# Substitutions in a minibinder for phosphopantetheine adenylyltransferase

The binder covered a surface of phosphopantetheine adenylyltransferase made up of an exposed strand edge, a largely nonpolar helix face and neighbouring loops, with charged side chains around the rim.

Target sequence: MRVAVYSGTFDPVTLGHLDLVSRATRHVDSVVVAIGISPREKPLFSLEDRLYMLQEATAHYRGVSIDHYEGLLAAYARRIKATAIIRGLRAVSDFEYELQMALANRKLFHEAETIFLMPSEKFTYLNSTLVKDILLSGGEISSFVPPVVIEVAKKRGLI

Starting binder, 88 residues: SDDDDDYLTYRMKHPTLKDMIELFKKLVKFFERIVKRRGIKLDFDFDKELKKLDKLFEKGDEKAEKLLKKLVKELKKFEDKLEKKLKQ

The two are predicted to dock like this:
């Protein structure tokens, strides 16, 4: 049984994230979408809200579960016995990081493969930072996020 | 493939420099398709430089790694320009 981890902050989840999740399910039997908790990050949405948004946005997906973890992704992936790690190549900086790892001959996970997914053209420049910039400037985000993100943003007085 | 899904997927366990060169080529093709569909000018000749990269790599020339790093920087500059145009 092939289990993949797709890790991120998901602050908030975007249609670009959901596109990658949908495509990841074609390559493995189950996908764990996991929020990685970092003490250095100051997310706009709480962990509880981000988990809720992910759960609602993926409720209709087969073989998708939502989780969160602290510490190293590699340790988490090993703990849940993941066979693959999903890496989005959403920006050139993502490729630059992966090139650095390959040149250093470093493993991302001892027994796991890395599955690189590039965004569909439709979602090429869609990321949480762009969504947050638009949201905090009073702009419309409904075309970039699942409806639950709008719901939560309204609850929190962000729109 | 004619389908965005087919060539947007790449599996590796222990990527080598050769694997990363091939992945970079796919990344360049992805950006070239975006600019073609959007009518945006690509003002750097990646095709020429990628052919040079292939030749250096095939000869085992240590300059292959340096050229790849340079091309990544050039693509990042292009990404920044493209991102600004799409926000407007």
């Amino acid at each position: 049984m092939r289990v993949a981890v797709y890790s991120g902050t998901f602050d908030p989840v975007t249609l670009g994230h959901l596109d990658l999740v949908s495509r990841a399910t074609r390559h493995v039997d189950s996908v764990v979408v996991a929020i990685g908790i970092s003490p250095r990050e100051k997310p706009l949405f709480s962990l509880e809200d981000r988990l809720y948004m992910l759960q609602e946005a993926t409720a209709h997906y087969r073989g998708v579960s939502i989780d969160h973890y602290e510490g190293l992704l590699a340790a988490y992936a090993r703990r849940i016995k993941a066979t693959a790690i999903i890496r989005g190549l959403r920006a050139v900086s993502d490729f630059e990081y992966e090139l650095q790892m390959a040149l250093a001959n470093r493993k991302l996970f001892h027994e796991a493969e890395t599955i690189f997914l590039m965004p569909s053209e439709k979602f090429t420049y869609l990321n949480s930072t762009l969504v947050k910039d638009i949201l905090l400037s009073g702009g419309e985000i409904s075309s970039f996020v699942p409806p639950v993100v709008i719901e939560v943003a309204k609850k929190r007085g962000l729109i | 493939s004619d389908d965005d899904d087919d060539y947007l997927t790449y599996r590796m366990k222990h990527p080598t420099l050769k694997d990363m060169i091939e992945l970079f080529k796919k990344l360049v093709k992805f950006f070239e398709r975006i600019v073609k569909r959007r009518g945006i000018k690509l003002d750097f000749d990646f095709d020429k430089e990628l052919k040079k990269l292939d030749k250096l790599f095939e000869k085992g020339d240590e300059k292959a790694e340096k050229l790849l790093k340079k091309l990544v920087k050039e693509l990042k500059k292009f990404e920044d320009k493209l991102e600004k145009k799409l926000k407007q």

The binder's short strand paired with the target's backbone at T114 and F116, while its first and third helices lay over target V92, F95 and L99. All structures and binding changes were computed rather than measured, reflecting how a prediction model rated each variant's interface.

## Design 1: D5->Y and T9->M

Binder loop residue D5 formed salt bridges with target R23 and R26, while strand residue T9 hydrogen-bonded to target H27 and touched L117. Predicted binding was essentially unchanged, and the starting design was kept. Both new side chains only grazed the target, suggesting that the original polar contacts were dispensable.

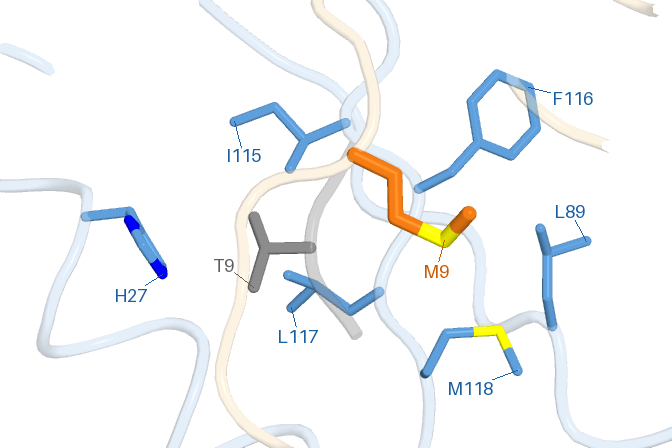
T9->M near target H27, F116 and L117, with the old side chain gray, the new one orange and target residues blue. Only one of the repeated predictions is pictured each time, with dashes for its possible hydrogen bonds; a bond that most other predictions lack is treated as absent in the text.

## Design 2: L23->M and R37->K

In the binder's first helix, L23 lay against target L89, F95 and F116, and R37 paired with target E121. The design matched the start in silico and was set aside. M23 retained only the F116 contact, whereas K37 preserved the salt bridge, so either positive side chain seemed adequate there.

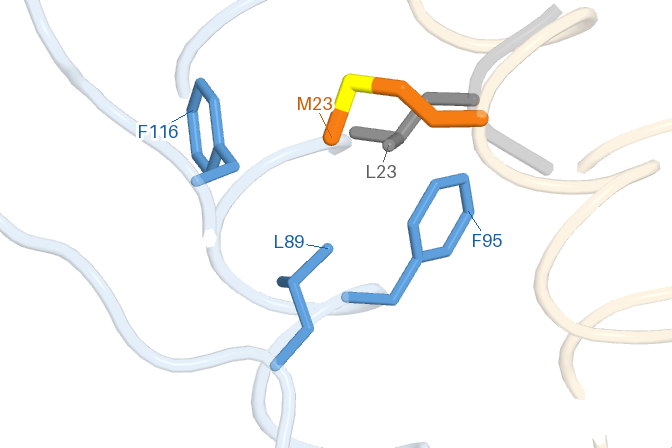
L23->M beside target L89, F95 and F116.

## Design 3: T9->V and L23->F

Binder T9 touched target H27 and L117, and L23 met the target's nonpolar cluster of L89, F95 and F116. The substitutions left predicted binding about level, and neither was retained. Both new residues kept the same neighbours, although valine could not hydrogen-bond to H27. The cluster apparently accepted a ring without rewarding it.

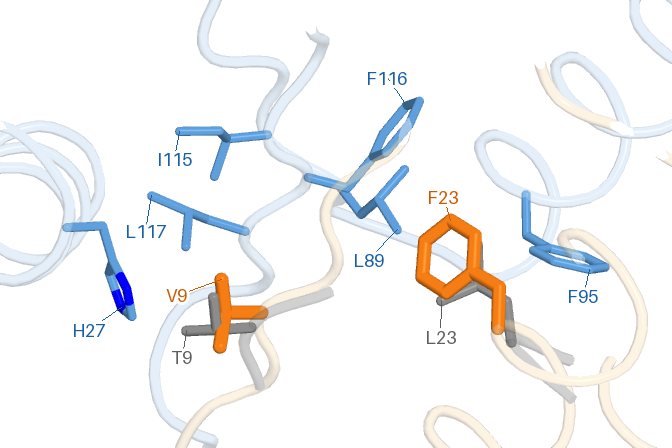
L23->F and T9->V with target H27, L89, F95, F116 and L117.

## Design 4: Y10->F and R38->N

Binder strand residue Y10 shared a backbone hydrogen bond with target F116, while R38, in the first helix, brushed target E121. No appreciable change in binding was predicted, so the start remained the best design so far. F10 rested against F116 and N38 made no lasting contact, implying that the tyrosine hydroxyl and the arginine contributed little.

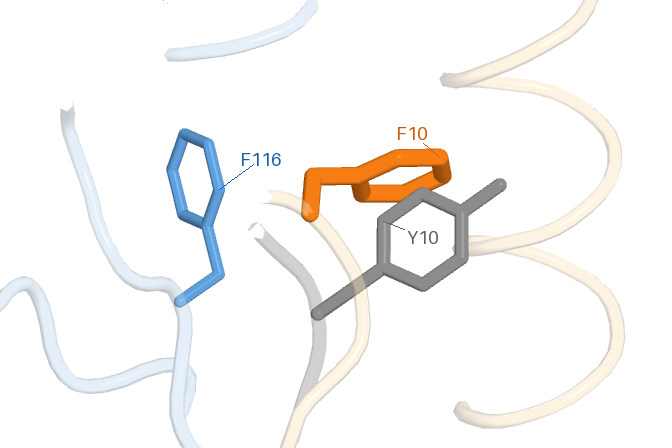
Y10->F next to target F116.

## Design 5: L8->F and H14->W

In the loops flanking the binder's strand, L8 touched target R23 and shared a backbone hydrogen bond with M118, while H14 touched target K107. Predicted binding again held steady, and the pair was dropped. F8 kept only nonpolar contact with M118, whereas W14 spread across target N105, R106 and K107. Gains and losses may have cancelled.

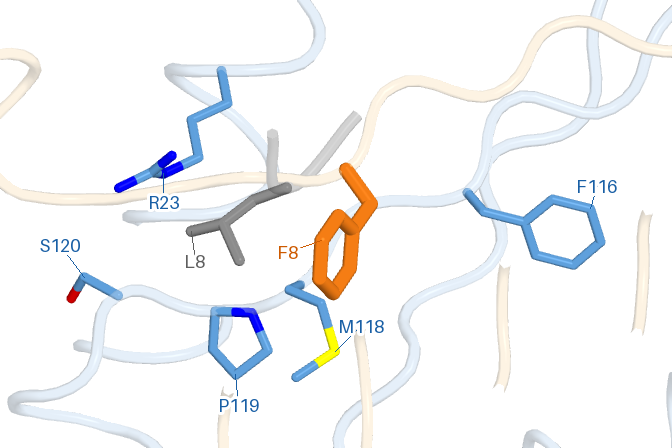
L8->F near target R23, M118 and P119.

## Design 6: K69->M and E79->W

In the binder's third helix, K69 skimmed target L99 and L103. Binder E79 touched target A91 and V92 and hydrogen-bonded to the V92 backbone. This design underperformed the start in silico and was discarded. M69 met L103, and W79 met target V92 and T124, but the hydrogen bond disappeared and binder F31 lost touch with V92. Removing the glutamate was a plausible cause, though it was not tested alone.

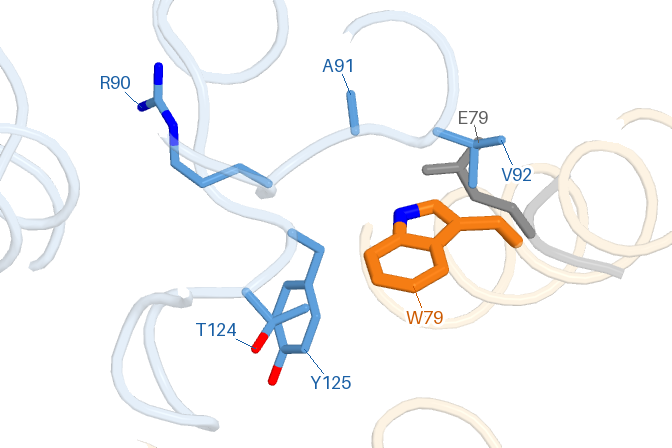
E79->W among target A91, V92, T124 and Y125.

## Design 7: P15->L and K76->V

Binder loop residue P15 lightly touched target A102, and K76, in the third helix, lay against target V92. Predicted binding was reduced, so neither substitution was kept. L15 reached target A102 and F116, while V76 still met V92. These contacts did not explain the decline, which might have reflected the loss of proline's rigidity or valine's weaker preference for helices.

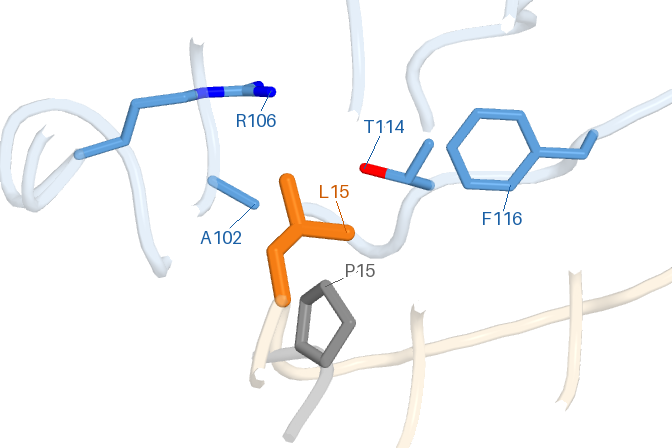
P15->L near target A102, R106 and F116.

## Design 8: H14->E and M20->F

Binder H14 touched target K107, while M20, in the first helix, sat against target F95, E98, L99 and A102. Predicted binding improved, making this the best design so far, and both substitutions were carried forward.

F20 kept the methionine's neighbours, and E14 only grazed target H110. Elsewhere, binder L27 gained contact with target V92, and binder L8 gained a backbone hydrogen bond to target R23. A rigid ring may have filled the helix face better than flexible methionine, though a negative charge near target K107 could also have helped.

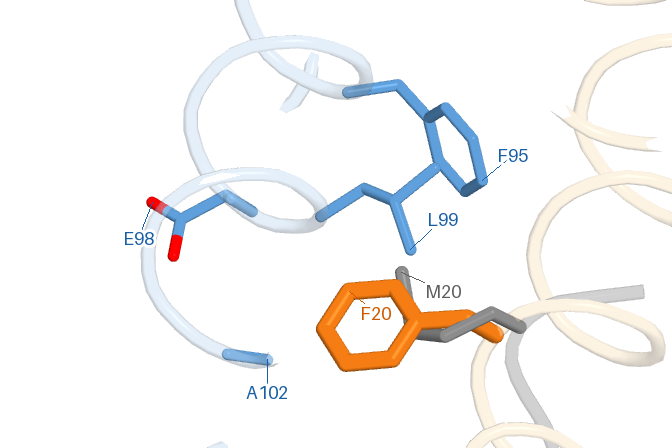
M20->F against target F95, E98, L99 and A102.

## Design 9: F31->W and E79->F

Binder F31, in the first helix, touched target V92, whose backbone was hydrogen-bonded to binder E79. Relative to design 8, predicted binding was reduced, and the pair was rejected. W31 turned toward target T124 and Y125, while F79 touched V92 and Y125 without the hydrogen bond. As in design 6, added aromatic bulk seemed a poor exchange for the original arrangement around V92.

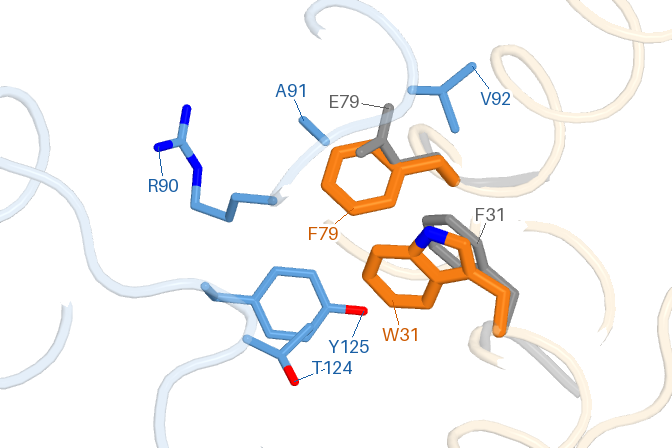
E79->F and F31->W with target A91, V92, T124 and Y125.

## Design 10: F31->E and V72->T

Binder F31 covered target V92, and V72, in the third helix, met target F95 and E96. Predicted binding was sharply reduced, leaving design 8 in place. E31 hydrogen-bonded to target Y125 and T72 kept the valine's neighbours, but binder positions 27 and 31 both lost contact with V92. Polar groups are costly to remove from water, so either substitution could have been penalized in this nonpolar region.

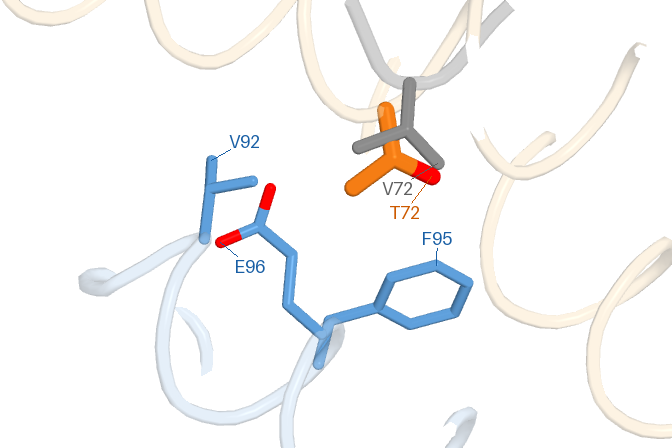
V72->T beside target V92, F95 and E96.

## Design 11: I34->Y and L68->I

Binder I34, in the first helix, brushed target T124, and L68, in the third, rested on target L99. The variant greatly underperformed design 8 in silico and was dropped. Y34 reached target E121, T124 and Y125, and I68 still touched L99. Although other contacts formed, binder L8 lost target R23 and binder L27 lost target V92. The bulky ring or the altered branching may have disturbed the wider fit.

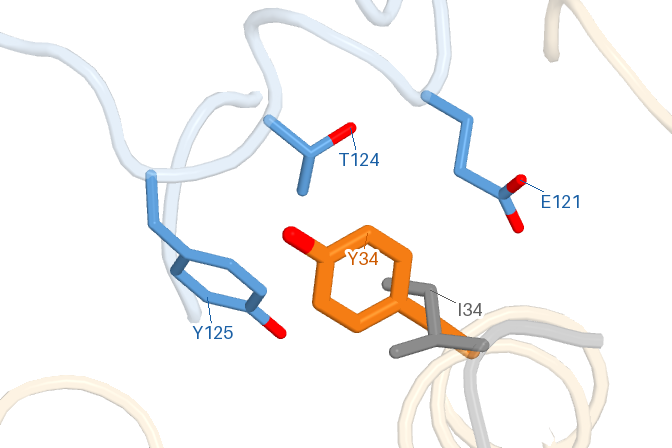
I34->Y with target E121, T124 and Y125.

## Design 12: D5->W and E79->I

Binder D5 formed a salt bridge with target R26, and E79 bonded to the backbone of target V92. A large reduction in predicted binding followed, and design 8 was retained. W5 found no stable partner, and I79 touched V92 without a hydrogen bond. The binder shifted, breaking the backbone bond between its L8 and target M118. Since design 1 had tolerated an aromatic residue at position 5, E79->I was the likelier cause.

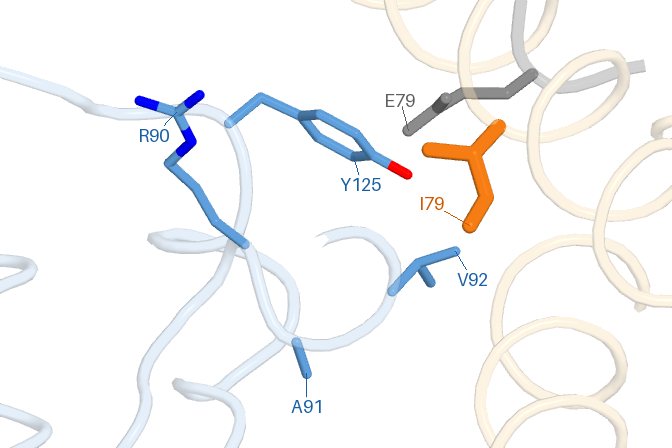
E79->I near target R90, A91, V92 and Y125.

## Design 13: R11->N and L68->Y

Binder strand residue R11 hydrogen-bonded to target H27, lay against I115 and formed a salt bridge with E113. Binder L68 touched target L99. Predicted binding fell far below that of design 8, and the pair was discarded. The model could not place this binder reliably, so its contacts were unknown. Asparagine might have weakened the strand, or tyrosine might have crowded L99.

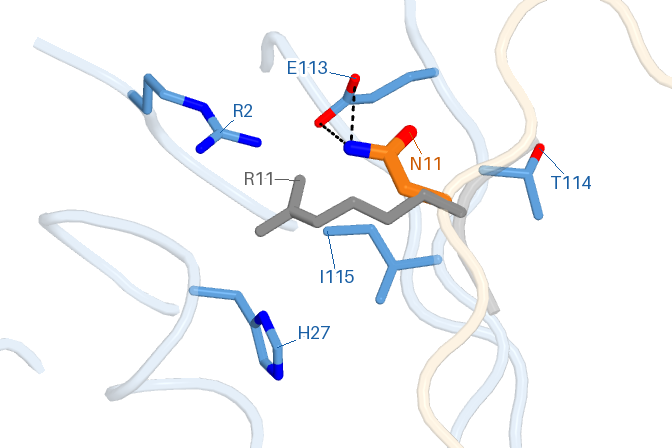
R11->N with target H27, E113 and I115.

## Design 14: R11->I and V72->I

Binder R11 engaged target H27, E113 and I115, while V72 lay against target F95 and E96. This variant outperformed design 8 in silico and became the best design so far. I11 touched E113 and I115 without the salt bridge or the bond to H27, and I72 kept the valine's partners. Isoleucine favors strands and is slightly larger than valine, so a steadier strand, a snugger helix contact or both could have contributed.

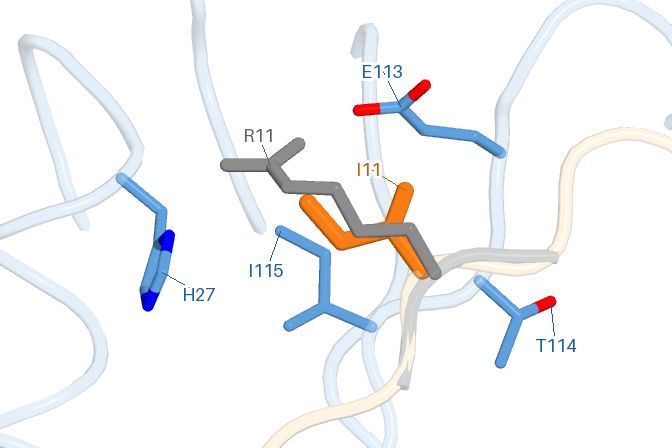
R11->I beside target H27, E113, T114 and I115.

## Design 15: D4->E and I34->R

Binder loop residue D4 had no persistent target contact, and I34 touched target T124. Against design 14, predicted binding was effectively unchanged, and neither substitution was adopted. E4 remained free, while R34 met target E121. Position 34 apparently accommodated a long, flexible side chain, so size there was unlikely to be the whole explanation for design 11.

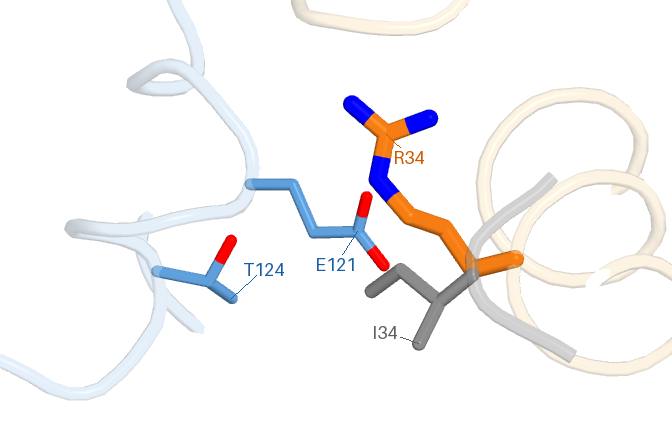
I34->R near target E121 and T124.

## The final design: R11->I, H14->E, M20->F and V72->I

Design 14 was the best overall, with a confidently modelled interface and predicted binding greatly improved over the start.

Final sequence: SDDDDDYLTYIMKEPTLKDFIELFKKLVKFFERIVKRRGIKLDFDFDKELKKLDKLFEKGDEKAEKLLKKLIKELKKFEDKLEKKLKQ

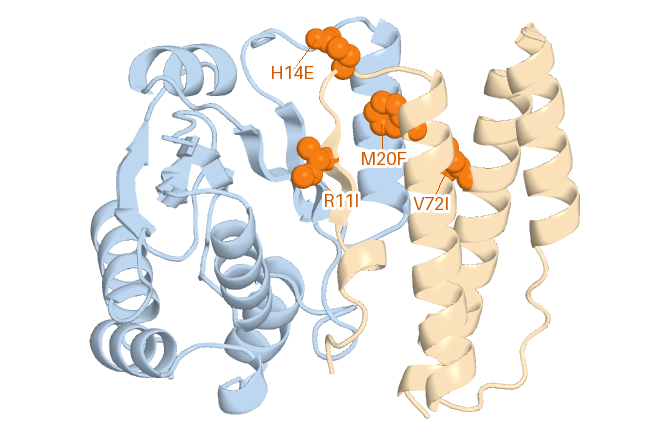
The final complex, with the target pale blue, the binder pale orange and the side chains from R11->I, H14->E, M20->F and V72->I as orange spheres.

## What the predictions favored

The predictions favored a binder strand paired through Y10 and M12 with the target backbone at F116 and T114, beside a nonpolar core. Binder F20, L23, F24, L27, F31, L68 and I72 covered the target surface around V92, F95 and L99. An aromatic residue at position 20 and isoleucines at 11 and 72 belonged to the improving pairs, although none was tested alone. Glutamate appeared preferable at binder position 79, where it could accept a hydrogen bond from the target backbone.

Binder rim positions 5, 9, 14 and 37 seemed more forgiving, and extra contacts alone did not ensure better predicted binding. Judging from paired substitutions, the changes to avoid were nonpolar replacements for E79, polar residues at 31 and 72, departures from leucine at 68, and the combination of P15->L with K76->V.